# Editing a minibinder against a Pseudomonas truncated hemoglobin

The target is a group 1 truncated hemoglobin from Pseudomonas. The site is mostly helical and mixes leucines, alanines and aromatic rings with acidic and basic side chains. A binder has to cover the nonpolar surface without burying an unpartnered charge or bringing like charges together.

Target sequence: MGRSLWLILAFSLSLLVGCAQQPSKDDSIYQDLGQRAGIQKIVEGMLLRVAKDDRIYKYFAKVDIVRVRDKLVEKFCADAGGPCTYTGDSLAEAHKGMHLSRSDFNALVENLIESMNEQHIPVTTQNRFIARLAPQRGEVIEK

Starting 70-residue minibinder: DEEYEERMRAIRRSMRELEEELEEVEEELEETGGDGEEAEELRERIRRIERRMRVLVRKSIVLQIDHADQ

Co-folded model of the target and the binder:
Amino acid sequence: MGRSLWLILAFSLSLLVGCAQQPSKDDSIYQDLGQRAGIQKIVEGMLLRVAKDDRIYKYFAKVDIVRVRDKLVEKFCADAGGPCTYTGDSLAEAHKGMHLSRSDFNALVENLIESMNEQHIPVTTQNRFIARLAPQRGEVIEK
Amino acid sequence: DEEYEERMRAIRRSMRELEEELEEVEEELEETGGDGEEAEELRERIRRIERRMRVLVRKSIVLQIDHADQ
Repeated sequence: MGRSLWLILAFSLSLLVGCAQQPSKDDSIYQDLGQRAGIQKIVEGMLLRVAKDDRIYKYFAKVDIVRVRDKLVEKFCADAGGPCTYTGDSLAEAHKGMHLSRSDFNALVENLIESMNEQHIPVTTQNRFIARLAPQRGEVIEK
Repeated sequence: DEEYEERMRAIRRSMRELEEELEEVEEELEETGGDGEEAEELRERIRRIERRMRVLVRKSIVLQIDHADQ
């Protein structure tokens, strides 16, 4: 009786320790971007800059900007390691038929960088975040 | 609300008017053969139309964000 209870308690304690080790380090970009609220300021700043960018403003002329903002906040939060779930279409499906060029994508990234500069995000944090986005480039270009 | 919807309709109407003007000016530019003083005046007019369209896109973005945050 008592030996079996000790084994059950020891097993349960191991599970608790395992759970406690996982979340904090994976969300450091999310914290450094200023959590969800900071990410929303970055996304809103990016969209305001895009509206003045002759290269790409046309892609945003007839879209639901609030939906775009909210989906970008979810996406960036999740990519930064935050406690968010992206609920939009796949990047490939969301950009289907737009035919974005490599230079269009570069213009989007430039506007994101300038928005992060306005929010005083350290360059090291910006580079870490952009590195999380870079592998997804192929899901956006020439769709 | 009713004020928001009226403002959005006004922006969409102004955008359509600029798109129609842009198409007309682009047709005139093509008829000139793309060369000379007349063509340059039409290109300058195109640039003015495009600047006005960018202002409307910015107003639309600001208005939508402000409304959603209420």

All structures and outcomes here are computed predictions, and none has been measured. Each variant is compared with the parent, the best design so far, and its edits are dropped unless it replaces that parent. Edits always refer to the binder and lie in its second helix unless noted.

## I65K

The starting design has no reliable placement on the target, so its I65 has no known partners. With lysine there, the variant underperforms in silico. It is equally unsettled, leaving no contacts to explain the result.

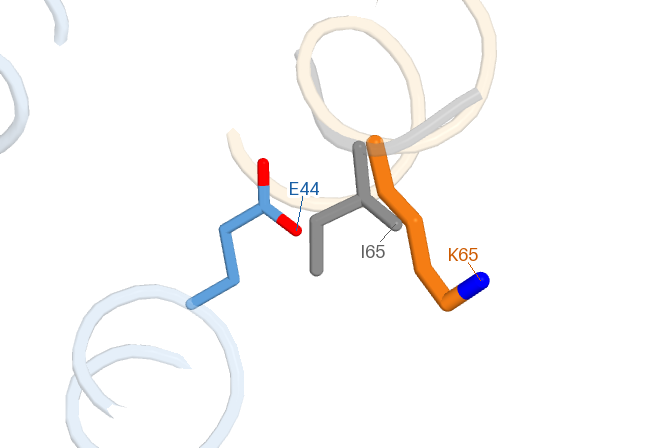
I65K near target E44, with the old binder overlaid on the new pose; the old side chain is gray, the new one orange and target residues blue. Here and below, any dashes link polar atoms that lie close in one sampled model; the text counts only contacts that most of the models share.

## I61E + I65R

Two isoleucines, neither with defined contacts, become charged residues. Predicted affinity decreases, and the binder still finds no dependable position. Losing nonpolar surface may be the cost, but the edits cannot be separated.

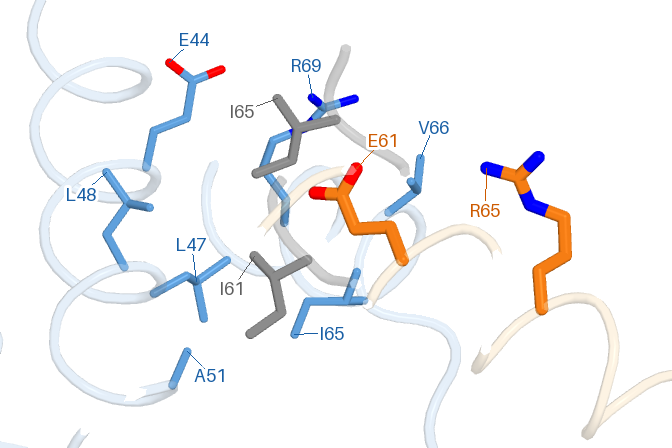
I61E + I65R with target E44, L47, L48, A51 and I65.

## Q64M

Methionine replaces a polar glutamine whose partners are unknown. This variant is predicted to bind worse. Its placement remains uncertain, so no structural reason can be given.

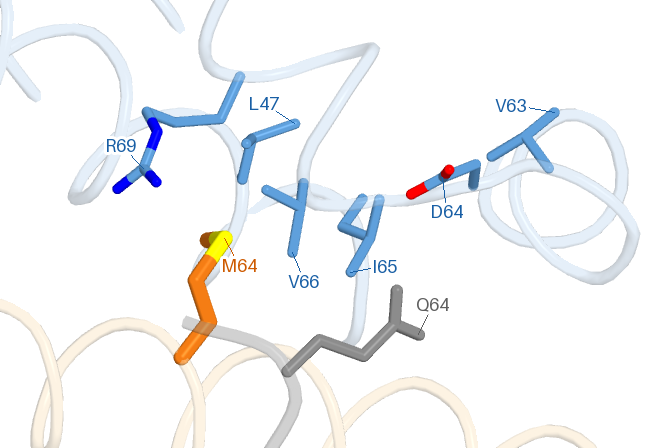
Q64M with target L47, I65, V66 and R69.

## V62Y + D69Y

Tyrosines replace a valine and an aspartate in the still unplaced parent. The modelled interaction gets weaker. The added rings bring no convincing binding mode, and the cause of the decline is unclear.

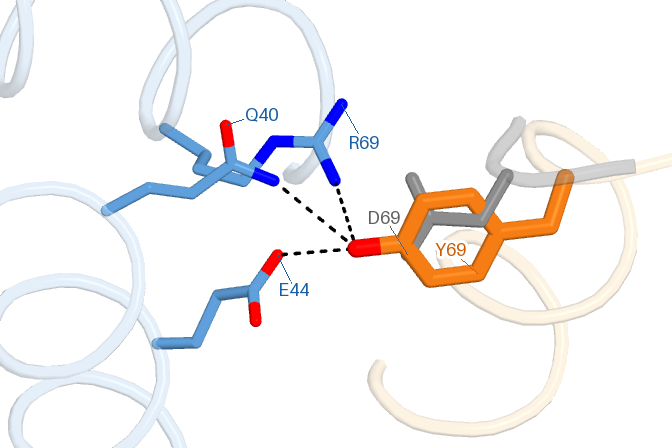
D69Y with target Q40, E44 and R69.

## E19L + I65V + A68Q

These edits remove a charge from the first helix, shorten residue 65 and make residue 68 polar, all at positions without assignable contacts. The result is expected to be a weaker binder. With no trustworthy complex, the loss cannot be traced.

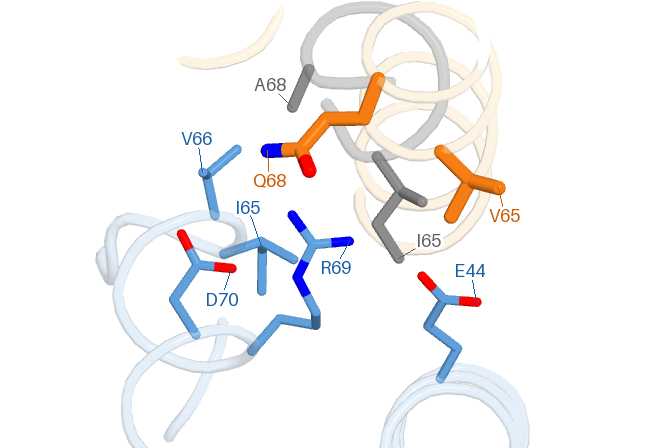
A68Q and I65V with target E44, I65, V66 and R69.

## R58E + I61M

The charge at binder position 58 is reversed, and branched I61 becomes a flexible methionine. Neither old residue has established partners. The variant outperforms the start in silico and becomes the parent.

A credible complex now appears. Binder M61 nestles among target L47, L48, A51, F60 and I65, while E58 lies against target K52. Methionine can plausibly bend to fit this nonpolar patch, and removing arginine may relieve repulsion from the lysine. Either edit could be responsible.

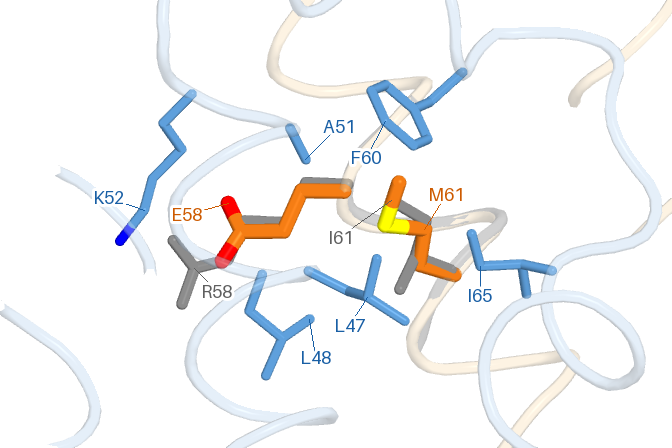
I61M + R58E with target L47, L48, A51, K52, F60 and I65.

## V57L + E58T

In the parent, V57 contacts target A51, Y57 and A61, and E58 rests on target K52. With leucine and threonine in their places, predicted affinity increases, and both edits carry forward.

L57 keeps the valine's partners and also reaches target F60, whereas T58 only grazes target L48, A51 and K52. Leucine's longer reach is a plausible source of the gain, though it is not isolated. An acid at position 58 appears dispensable.

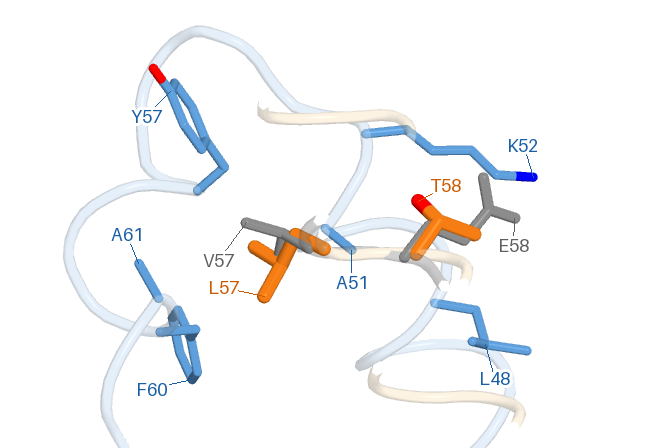
V57L + E58T with target L48, A51, K52, Y57, F60 and A61.

## E26R + R54G

Binder E26, in the first helix, has no lasting target contact, while R54 lies along target K52, D54 and Y57. The variant is predicted to bind much worse.

R26 stays out of the interface, and G54 merely brushes target A51 and K52. Binder L57 loses target F60, and binder E50 now sits near the like charge of target D54. Arginine probably supplies both packing and a positive charge between those acids, and glycine may also loosen the helix. A contribution from E26R remains possible.

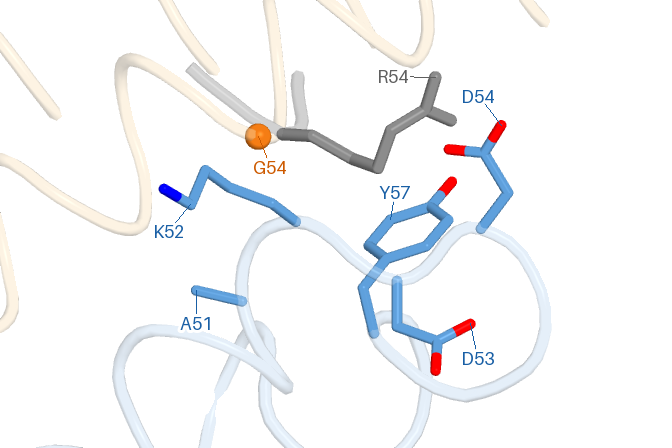
R54G with target A51, K52, D54 and Y57.

## D69N

Binder D69 forms a salt bridge with target R69 but also lies close to the negative charge of target E44. With asparagine, the modelled interaction gets stronger, and this variant is the new parent.

N69 hydrogen-bonds to both target residues. An amide has nearly the shape of a carboxylate, but it is neutral and can both donate and accept hydrogen bonds. This single edit suggests that easing the repulsion is worth giving up the salt bridge.

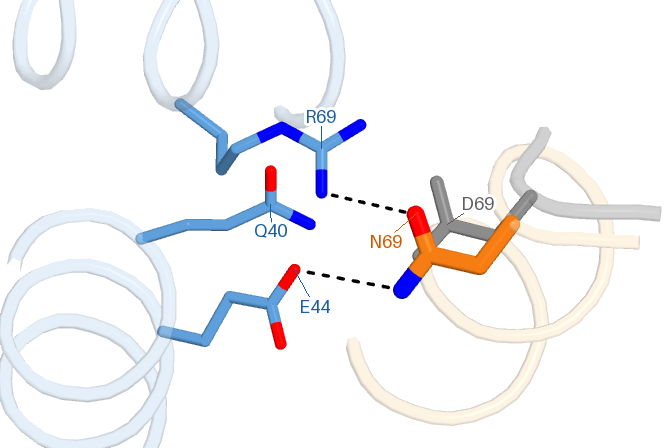
D69N with target Q40, E44 and R69.

## L57I + M61E

Binder L57 sits against target A51, Y57, F60 and A61, and M61 against target L47, A51 and I65. Predicted affinity falls sharply, and the complex is no longer well defined. Glutamate would be costly to bury on that nonpolar patch, although isoleucine's branching near the backbone may also fit poorly.

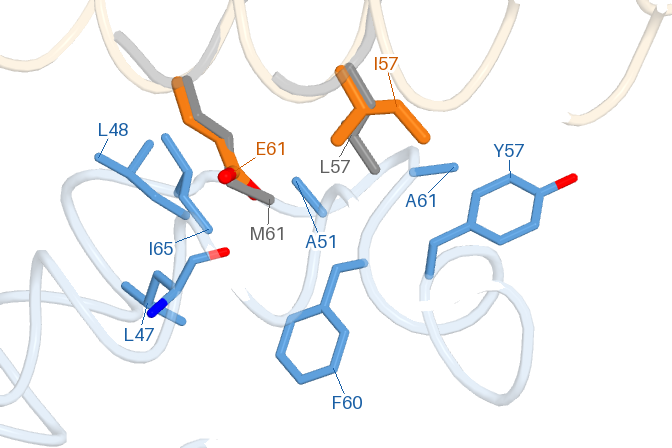
M61E + L57I overlaid on the parent's pose, with target L47, A51, Y57, F60 and I65.

## M53W + I65H

Binder M53 makes only glancing contact with target Y57, and binder I65 leans on target E44. The variant is expected to be a far weaker binder, and it loses its reliable placement. Tryptophan's bulk, histidine's polarity or both could be at fault.

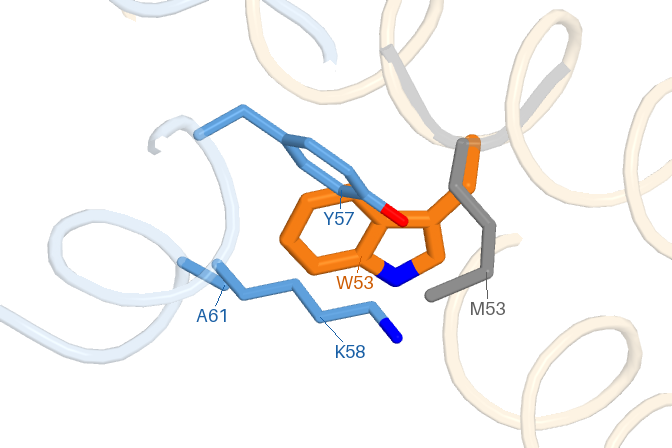
M53W overlaid on the parent's pose, with target Y57, K58 and A61.

## R54Y + N69E

These edits replace the arginine that contacts target K52, D54 and Y57 and the asparagine that hydrogen-bonds to target E44 and R69. The variant underperforms badly in silico, with no settled orientation. It would remove a positive charge near target D54 and restore a negative one near target E44, so either change might be unfavorable.

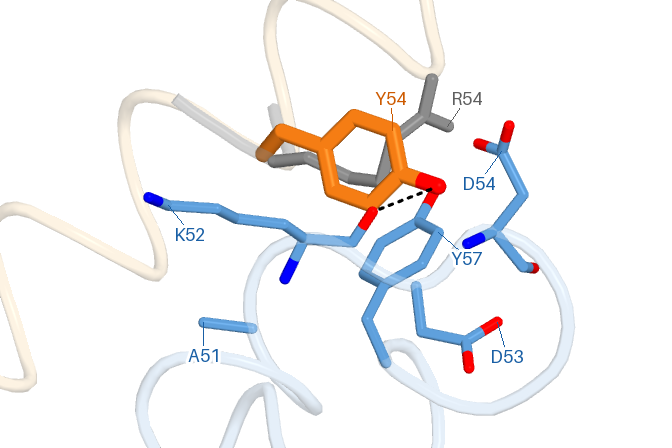
R54Y with target A51, K52, D54 and Y57.

## E19D + M53W

Binder E19, in the first helix, lightly touches target K62, as M53 does target Y57. The variant is predicted to bind worse.

The shorter D19 keeps no regular contact. W53 settles against target Y57 and A61, but binder L57 loses its hold on that alanine, so the new ring may simply displace useful packing. The decline is milder than with M53W + I65H, hinting that histidine contributed there.

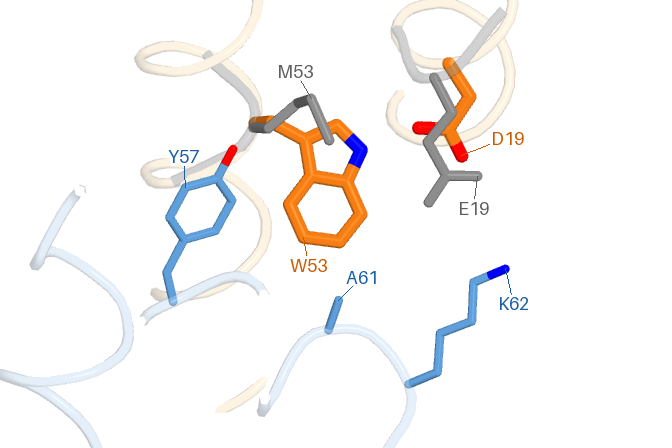
M53W + E19D with target Y57, A61 and K62.

## R54F + L57Y

Aromatic rings replace R54, which contacts target K52, D54 and Y57, and L57, which contacts target A51, Y57, F60 and A61. The modelled interaction gets much weaker, and the binder's position becomes uncertain. The rings may crowd each other around target Y57, and arginine's charge is again missing.

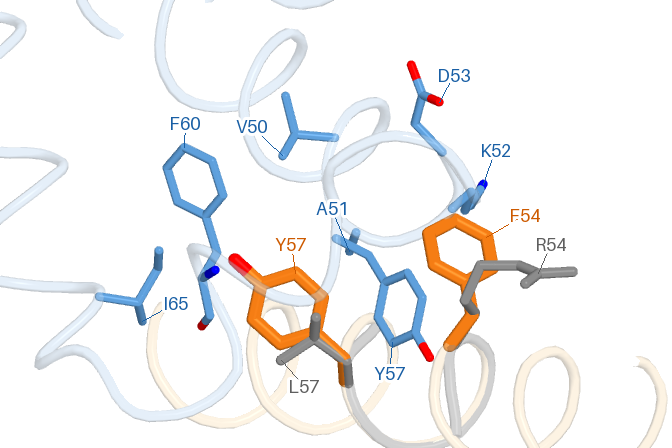
R54F + L57Y overlaid on the parent's pose, with target A51, K52, Y57 and F60.

## V62A + I65A

Binder V62 touches target L48, and binder I65 touches target E44. When both shrink to alanine, predicted affinity drops steeply and no dependable complex remains. Alanine suits a helix, so lost side-chain surface is a likelier cause than lost structure.

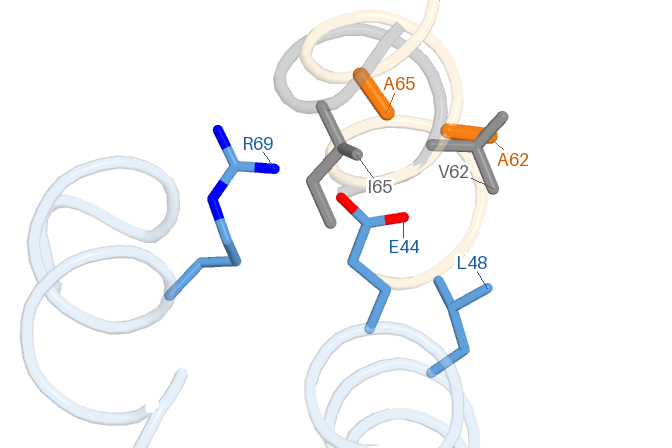
I65A + V62A overlaid on the parent's pose, with target E44, L48 and R69.

## I65N

Here only the isoleucine against target E44 changes, to a polar residue of roughly similar size. The variant is predicted to bind far worse and cannot be placed with confidence. Although its neighbor on the target is charged, position 65 seems to need nonpolar bulk.

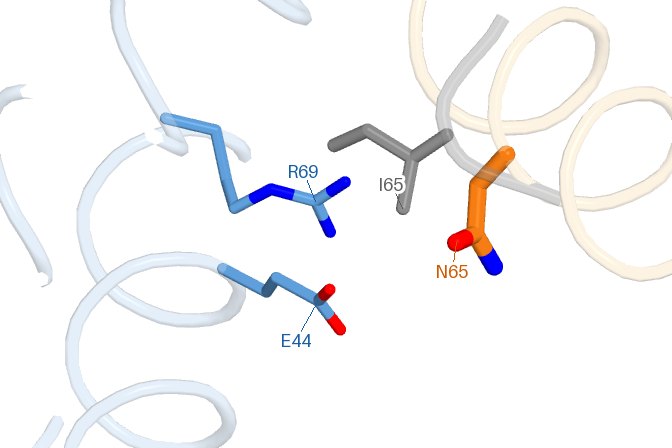
I65N overlaid on the parent's pose, with target E44 and R69.

## E19L + R54Y

Leucine replaces the first-helix glutamate that skims target K62, and tyrosine replaces the arginine lying on target K52, D54 and Y57. The variant is expected to be a much weaker binder, with no clear binding mode. Every replacement of R54 has accompanied a large predicted loss, which implicates the arginine, although it is never edited alone.

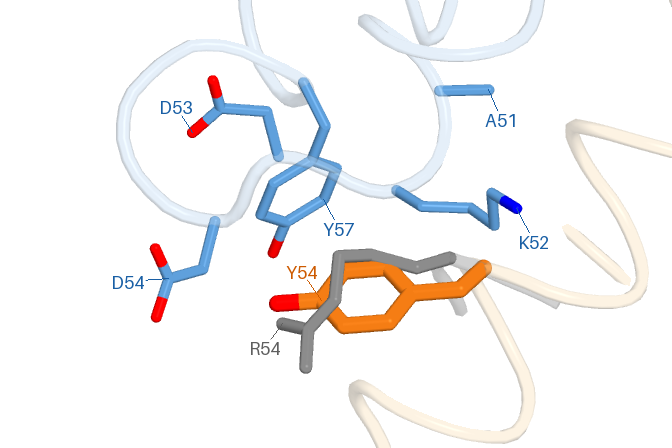
R54Y with target A51, K52, D54 and Y57.

## L42A + V62E + I65F

Binder L42 has no consistent target contact, V62 rests on target L48, and binder I65 on target E44. This combination outperforms the parent in silico and replaces it.

A42 remains outside the interface, and E62 keeps the contact with target L48. F65 spreads across target E44, L47, L48, I65 and R69. Its ring probably covers nonpolar surface that isoleucine cannot reach, which fits the predicted losses with smaller or more polar residues here. Still, the gain belongs to the edits as a group.

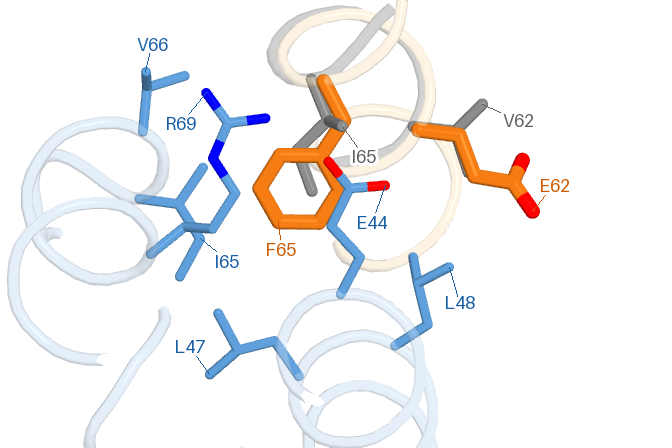
I65F and V62E with target E44, L47, L48, I65 and R69.

## L57V + A68M

In this parent, L57 contacts target A51, Y57 and A61, and A68 contacts target V66. Predicted affinity decreases greatly.

V57 no longer reaches target Y57, and the larger M68 finds no partner beyond target V66. Binder M61 gains contact with target L48, which does not make up the loss. The result agrees with the earlier gain from V57L + E58T, though crowding at position 68 may contribute.

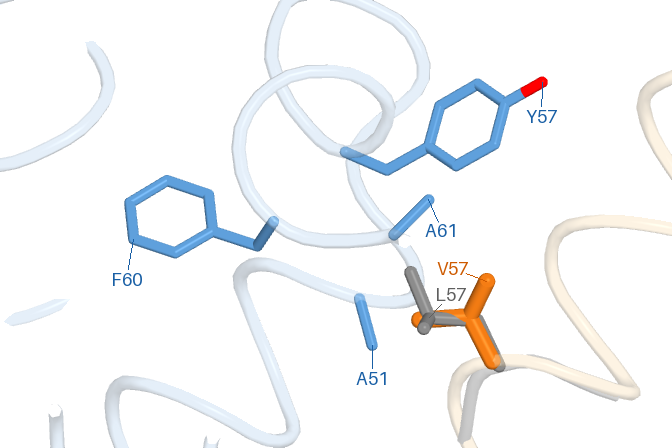
L57V with target A51, Y57, F60 and A61.

## What this target wants from a binder

The best design overall carries L42A + V57L + R58T + I61M + V62E + I65F + D69N relative to the start. It is predicted to bind far better, with a confidently modelled interface.

Final sequence: DEEYEERMRAIRRSMRELEEELEEVEEELEETGGDGEEAEEARERIRRIERRMRVLLTKSMELQFDHANQ

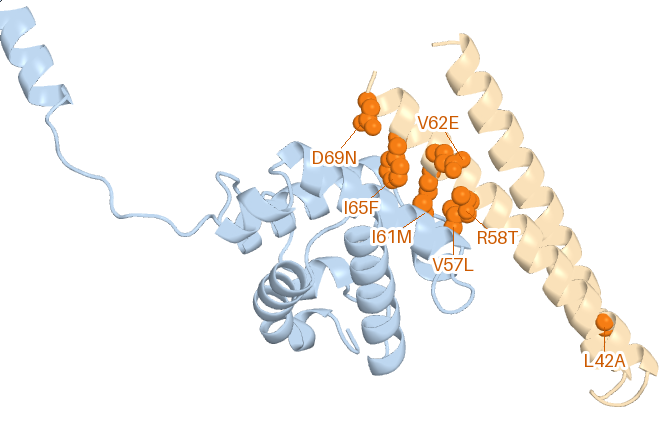
The final complex, with the target pale blue, the binder pale orange and side chains that differ from the start as orange spheres.

The predictions favor a nonpolar stripe along the binder's second helix. Leucine at 57 covers target A51, Y57 and A61, flexible methionine at 61 meets target L47, A51 and I65, and phenylalanine at 65 extends over target L47, L48 and their neighbors. Beside them, binder T58, E62, Q64 and A68 touch target K52, L48, I65 and V66, respectively.

At the ends of the stripe, the predictions favor matched polar chemistry. Position 54 appears to need arginine, lying along target K52, D54 and Y57. Position 69 prefers a neutral amide, which in the final design hydrogen-bonds to target Q40, E44 and R69. Salt bridges from binder E19 to target K62 and from binder E50 to target K58 complete the rim.

The modelled outcomes argue against small or polar residues at 65 and an acid at 69, where single edits give the clearest evidence. From combined edits, they also disfavor replacing R54, putting an acid at 61, exchanging L57 for valine, isoleucine or tyrosine, and adding bulk at 53 or 68.